Student: The target is a DUF2442 domain-containing protein from the Terrabacteria group, with this sequence: MSSSIVHHPNSPPKATSARVSDEHLVVVLADGRELTVPLAWFDWLASAAPAQRVDLEIVEGGHGIWWPSLDDGLSVAGLMGVSEGD

The starting binder is a nanobody: QVQLQESGGGLVQAGGSLTLSCAVSGLKSSYNLLGWFRQAPGKEREFVAAIYWIGGNTYYTDSVKGRFTISRDNAKNTVFLQMNSLKPEDTAVYYCAAGRAFDPDSVSLEERYDYWGQGTQVTVSS

The two are predicted to dock like this:
């Protein structure tokens, strides 16, 4: 029997990486999807200097994206909710 | 900076309803998690419900599912807990809390919540 880890379709989404362009945040998910959201949705991120916006890290095992120089961050689950619902 | 102020507590008969409010100010986006906890006399504080500001995802402890609803009004920076079908075991001080929890499995952990309100008493009589 292979590993005891079983991947379910409704497992929480996890980010493996993220990147910031001039207008968008792109989050690469472990299931192969890319989530793209406008930076304008997040005033603190959109108004930051370009160097600060690209200085990010994936945290909490892929559940969060953190910007150390801005002392703020985003939940991957929260981003999925916004992109799916409205 | 961050301030949490609960209101709406009181005395209610079993089977009744009550709405708690929590006015919030000063939150950064990373404090994306607003929750309700409760503490009955002589017991440990326990998780009741939580909501993400961004996304609106909601989470509940099993004993309140179907009876309690957490919601938010972003324009008023307010989180609500609508409590229906109240039981005497729901009697407690209810606390609003704000935290940083990106992993949904950790939304019930008290250590993820850095800011706490003063609490509001809910008493359910039989």
């Amino acid at each position: 029997m292979s590993s005891s880890i079983v991947h379910h379709p409704n497992s929480p989404p996890k980010a493996t990486s993220a990147r910031v362009s001039d207008e968008h945040l792109v989050v690469v998910l472990a299931d192969g999807r890319e989530l793209t959201v406008p930076l304008a949705w997040f005033d603190w991120l959109a108004s930051a200097a370009p160097a600060q916006r690209v200085d990010l890290e994936i945290v909490e095992g892929g559940h969060g994206i953190w910007w150390p120089s801005l002392d703020d961050g985003l939940s991957v689950a929260g981003l999925m909710g916004v992109s799916e619902g409205d | 900076q961050v301030q949490l102020q609960e209101s709406g507590g009181g005395l209610v008969q079993a089977g009744g309803s009550l709405t708690l409010s929590c006015a919030v100010s000063g939150l950064k986006s990373s404090y994306n998690l607003l929750g309700w906890f409760r503490q009955a006399p002589g017991k440990e504080r326990e998780f009741v419900a939580a909501i993400y500001w961004i996304g609106g995802n909601t989470y509940y402890t099993d004993s309140v599912k179907g009876r309690f609803t957490i919601s938010r009004d972003n324009a008023k920076n307010t989180v609500f807990l609508q409590m229906n079908s109240l039981k005497p075991e729901d009697t407690a001080v209810y606390y609003c809390a704000a935290g940083r929890a990106f992993d949904p499995d950790s939304v019930s952990l008290e250590e993820r919540y850095d800011y706490w309100g003063q609490g509001t008493q809910v008493t359910v009589s039989s």

How does it sit on the target?

Tutor: The complexes are computer models, so structures and binding outcomes alike are predicted, not measured. Numbering is sequential along each chain.

In the binder's CDR1 loop, Lys28 forms a salt bridge with target Asp71, Ser29 meets target Trp44, and Ser29 and Ser30 hydrogen-bond to target Asp72. In CDR2, Ile54 rests against target Phe42. In CDR3, Phe102 nestles among the target's strands, around Val59, Gly64, Trp66 and Leu74. Nearby, binder Arg100 lies against target Trp66, Asp103 and Pro104 touch target His63, and Arg112 pairs with target Glu60.

Student: What does the substitution Y31V do?

Tutor: It makes binding far more likely, by the model, and this candidate becomes the working design. Neither side chain holds a steady contact, so the effect is probably indirect, with the smaller valine letting CDR1 settle closer. Binder Lys28 now touches target Asp72, and Ser30 gains packing and a backbone hydrogen bond with target Gly73, although CDR3 loses its backbone bonds to target Glu60.

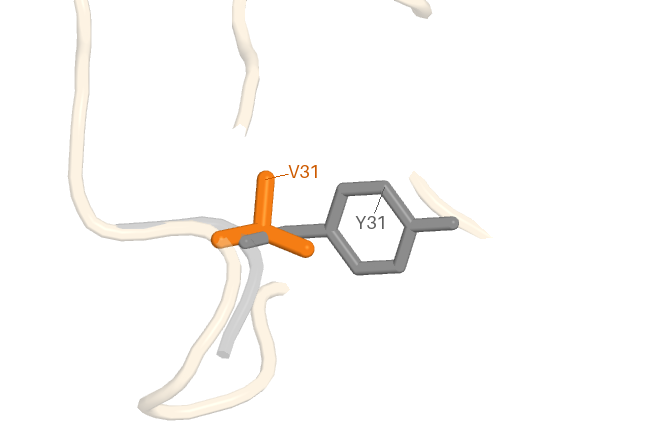
Y31V, with the old side chain gray and the new one orange; target residues, blue in close-ups, are too distant to appear here. Each close-up shows one of several predicted models, with close polar atoms joined by dashes; the discussion ignores those that don't recur across predictions.

Student: What about S106L with V107T?

Tutor: The model rates this candidate more likely to bind, and both substitutions are kept. Neither CDR3 position steadily touches the target before or after, but binder Phe102 regains its backbone bond to target Glu60 and its contact with Gly73. The loop may be better positioned, though neither substitution can be credited alone.

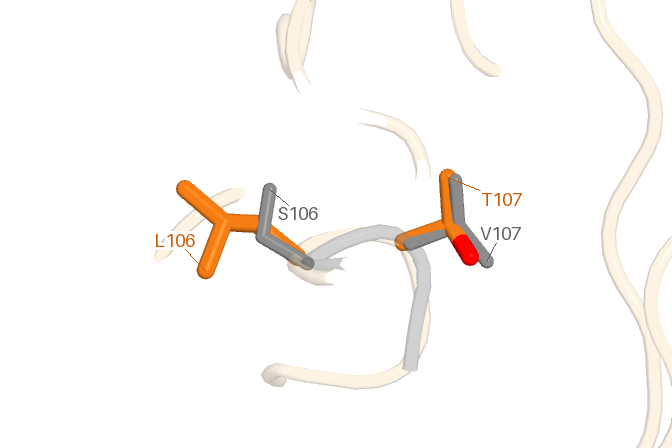
S106L and V107T, with no target residue near enough to draw.

Student: And R112T?

Tutor: Binding is predicted to be far less likely, so arginine stays. Short, neutral threonine cannot replace the salt bridge to target Glu60, and the binder shifts position. That charge pair probably helps anchor CDR3.

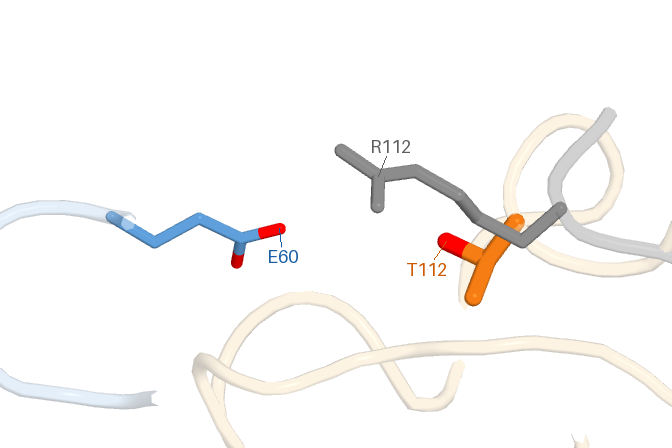
R112T beside target Glu60.

Student: How does Y52K fare?

Tutor: It is far less likely to bind, by the model, and is dropped. In the working design, Tyr52 lies against Ala77 and Gly78 on a target helix. Lysine trades this for a salt bridge with target Glu84, while CDR1 loses backbone bonds to target Asp72 and Gly73. The new charge pair apparently cannot make up for the ring's fit.

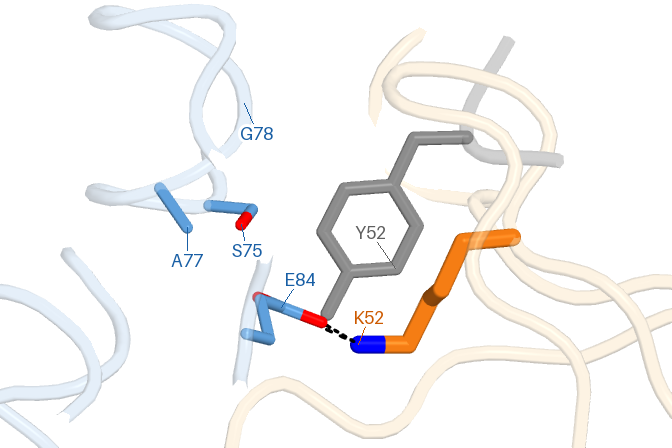
Y52K with target Ser75, Ala77, Gly78 and Glu84.

Student: What happens with L33A?

Tutor: This candidate is more likely to bind in the model, so L33A joins the working design. Neither residue keeps a target contact, but binder Arg100 gains a salt bridge to target Glu60, and Asp103 a hydrogen bond to target His63. The backbone of binder Phe102 switches its bond from target Glu60 to Ser75. Removing bulk may give CDR3 room to adjust.

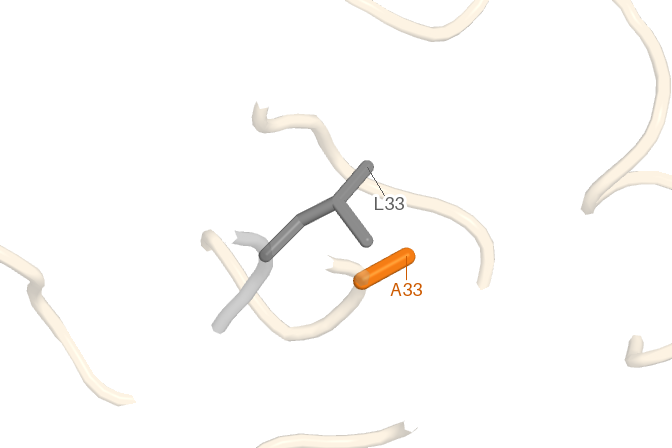
L33A, with no target residue within drawing range.

Student: Suppose S29I and F102I come together?

Tutor: The prediction is far less likely binding, and neither is kept. The binder cannot be placed reliably, so its new contacts are unknown. Isoleucine lacks both the hydroxyl that Ser29 offers target Trp44 and the flat ring that Phe102 lays against the target's strands. Either loss could be responsible.

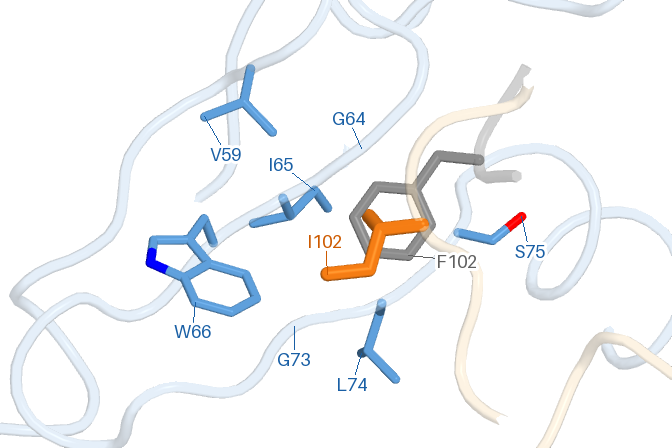
F102I among target Val59, Gly64, Trp66 and Leu74.

Student: And Y52Q with F102D?

Tutor: That pair is also far less likely to bind, by the model, and is set aside. No dependable arrangement emerges. Both aromatic rings are gone, and aspartate would bring charge into a largely nonpolar pocket near target Glu60. That seems costly, but the substitutions' effects cannot be separated.

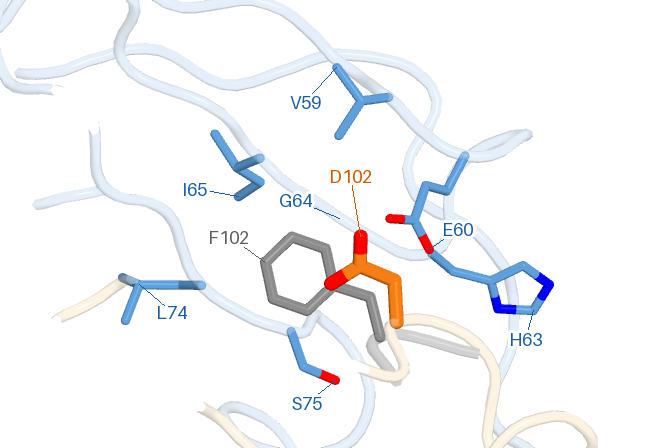
F102D laid onto the earlier design's pose, with target Val59, Glu60, His63 and Leu74.

Student: What does N32G change?

Tutor: It leaves binding far less likely in the model, so Asn32 remains. The asparagine only grazes target Ser75, and glycine has no lasting contact. Yet binder Arg100 loses its bridge to target Glu60, and Phe102 its hold on target Gly73 and Ser75. Asparagine may support the neighboring loop in a way flexible glycine cannot.

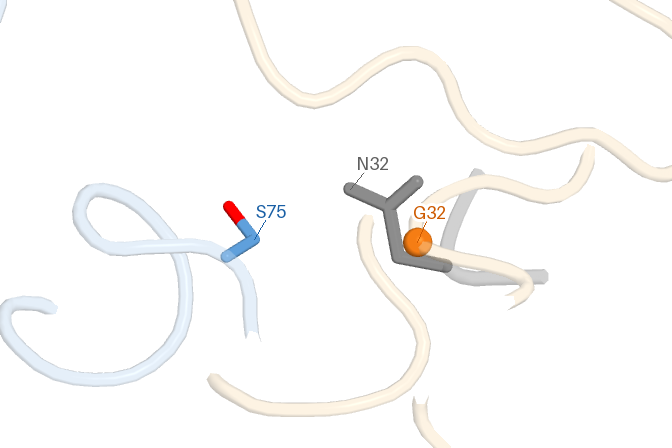
N32G near target Ser75.

Student: How about F102Y?

Tutor: By the model it is far less likely to bind, and phenylalanine stays. Tyrosine keeps most of the packing but loses target Trp66, and its backbone bond moves from target Ser75 to Glu60. Binder Ser30 also loses hydrogen bonds to target Asp72 and Gly73. The pocket seems to accommodate the added hydroxyl poorly.

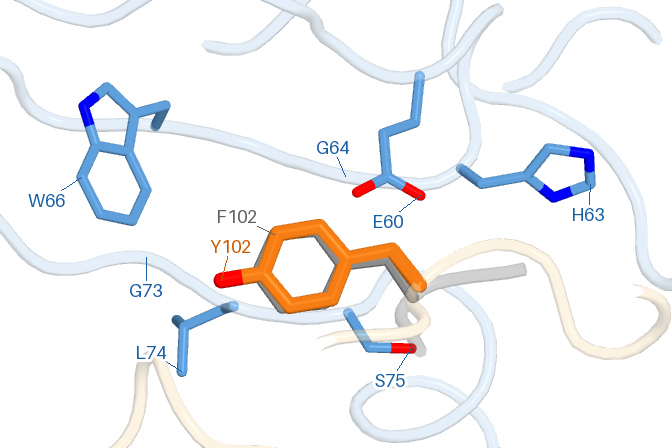
F102Y with target Glu60, His63, Trp66, Gly73 and Ser75.

Student: What comes of Y52H?

Tutor: Modelled binding becomes far less likely, so the working design stands. Histidine does not keep tyrosine's contact with target Ala77 and Gly78. The binder reorients, and its Ile54 moves from target Phe42 to Gly78. Together with the lysine result, this suggests the helix suits tyrosine's larger ring.

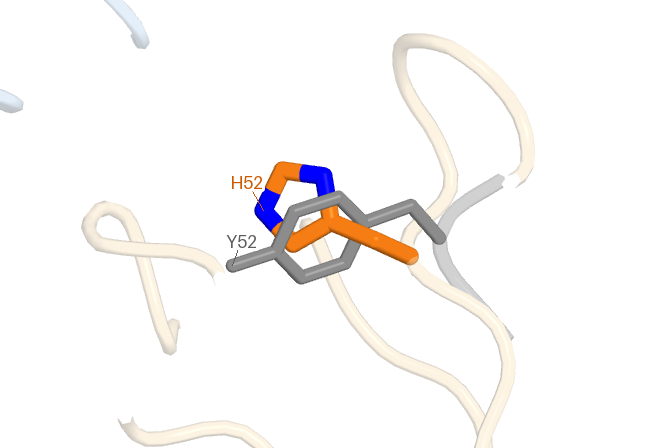
Y52H, with the old binder laid onto the new pose and no target residue close enough to show.

Student: And S30D?

Tutor: This candidate is predicted far less likely to bind and is discarded. Binder Ser30 fits against target Trp66, Asp72 and Gly73, hydrogen-bonding to the latter two. With aspartate, the model finds no trustworthy placement. Repulsion from target Asp72 and crowding are plausible causes.

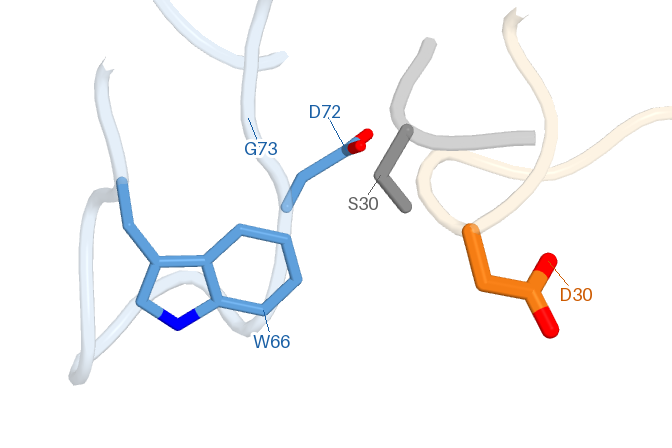
S30D laid onto the earlier design's pose, beside target Trp66, Asp72 and Gly73.

Student: Where does N57P lead?

Tutor: To far less likely binding, by the model, so Asn57 is retained. It hydrogen-bonds to the backbone of target Ala77, whereas proline makes no stable contact. Binder Tyr52 also comes off the target helix, and Ser30 off target Trp66. The missing bond or proline's rigid backbone may unsettle CDR2.

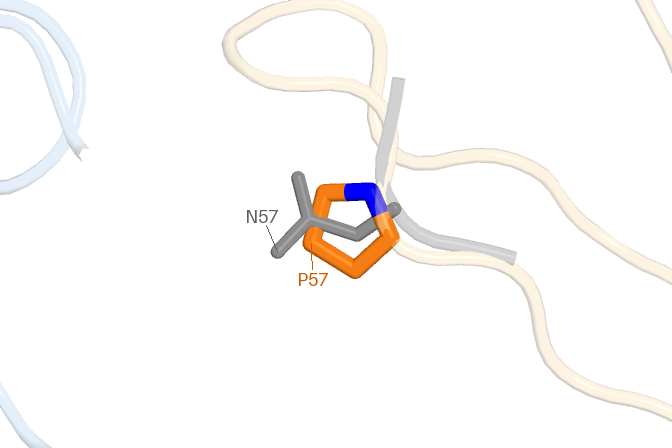
N57P, with the old binder laid onto the new pose and no target residue in range.

Student: What about S30Y plus P104V?

Tutor: The model finds them far less likely to bind, and neither carries forward. The complex is too uncertain to read. Tyrosine may overfill serine's niche by target Trp66, while valine replaces a proline that now rests against target Pro12 and Ala77. Either or both could matter.

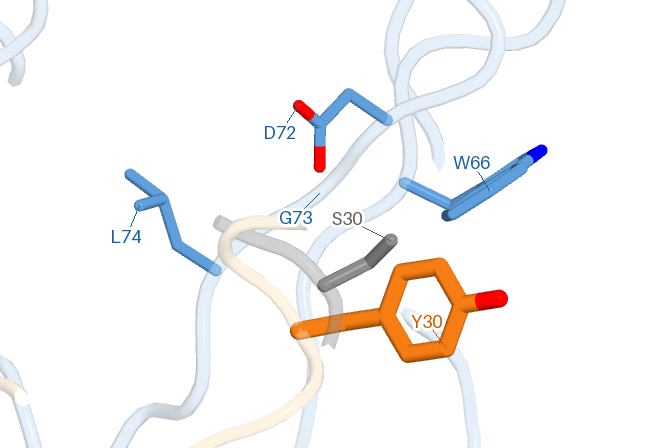
S30Y with target Trp66, Asp72, Gly73 and Leu74.

Student: How does S29F do?

Tutor: It is far less likely to bind, according to the model, so serine stays. Phenylalanine reaches target Phe42 and Leu74 but gives up the hydrogen bonds to Trp44 and Asp72. Binder Ile54 also loses target Phe42. Extra hydrophobic contact seems a poor exchange for serine's compact polar fit.

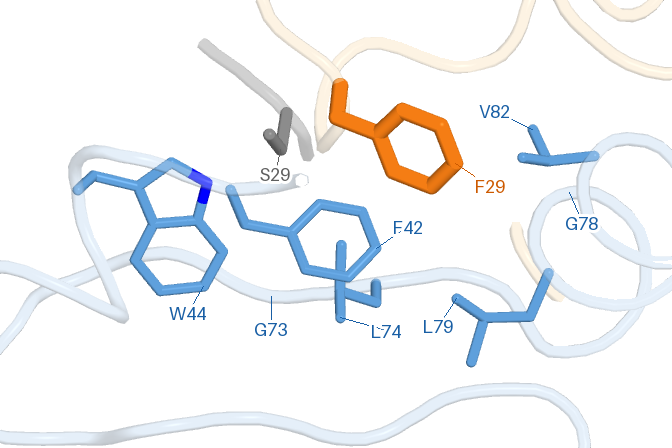
S29F among target Phe42, Trp44, Leu74 and Val82.

Student: And F102L?

Tutor: Binding is less likely by the model, a milder setback than with tyrosine, but leucine is not kept. It preserves the backbone bond to target Ser75 and contact with Glu60 and Gly64, while losing Val59, His63, Trp66, Gly73 and Leu74. It appears suitably nonpolar but unable to fill the pocket.

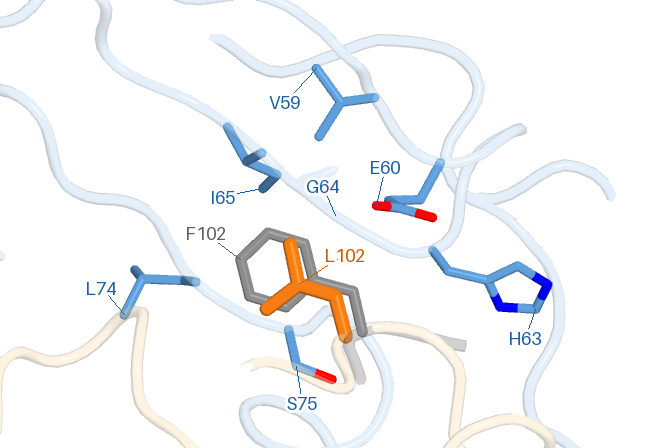
F102L with target Val59, Glu60, Gly64 and Ser75.

Student: What follows from G55T?

Tutor: The candidate is far less likely to bind in the model, and glycine remains. Binder Gly55 skims target Gly78, Gly81 and Val82, while threonine brushes Ala77 and Gly81. Binder Tyr52 loses the helix and Ile54 loses target Phe42. Glycine probably permits a close approach or a turn that branched threonine hinders.

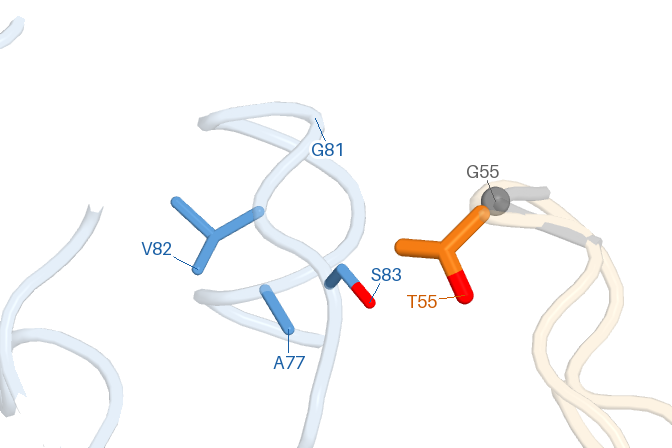
G55T, with the old binder laid onto the new pose, near target Ala77, Gly81, Val82 and Ser83.

Student: And P104S?

Tutor: It comes out far less likely to bind, by the model, so proline stays. Serine loses the contact with target Pro12 and Ala77, and binder Asp103 loses its hydrogen bond to target His63. Proline's ring may both supply packing and brace CDR3.

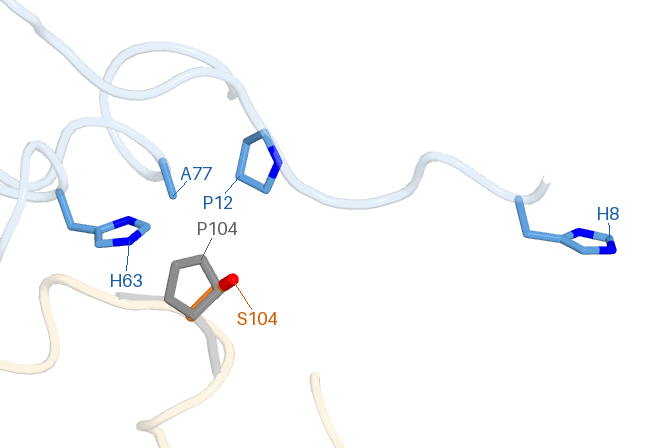
P104S with target His8, Pro12, His63 and Ala77.

Student: Which design is best overall?

Tutor: The one carrying Y31V, L33A, S106L and V107T. By the model it is far more likely to bind than the start, and its interface is confidently predicted. Its sequence is: QVQLQESGGGLVQAGGSLTLSCAVSGLKSSVNALGWFRQAPGKEREFVAAIYWIGGNTYYTDSVKGRFTISRDNAKNTVFLQMNSLKPEDTAVYYCAAGRAFDPDLTSLEERYDYWGQGTQVTVSS

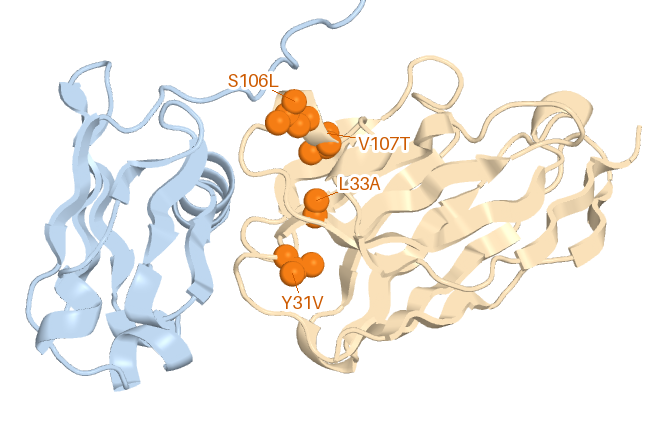
The final complex, with the target pale blue, the binder pale orange and the side chains changed from the start as orange spheres.

Student: So what does this target want from a binder?

Tutor: The predictions favor phenylalanine at binder position 102, filling the pocket on the target's strands, with rigid Pro104 nearby. They favor small, hydrogen-bonding serines at 29 and 30 by target Trp44 and Asp72. Positive side chains meet the acidic ones: binder Lys28 faces target Asp71, and Arg100 and Arg112 face target Glu60. Along the target helix, the binder does best with aromatic Tyr52, tiny Gly55 and hydrogen-bonding Asn57.

The predicted gains come from positions without steady target contacts: smaller residues at binder 31 and 33, and Leu106 with Thr107. The predictions argue against bulk at 29 or 55, negative charge at 30, glycine at 32, removing Arg112's charge, and swapping the rings at 52, 102 or 104, even when the replacement offers a new contact.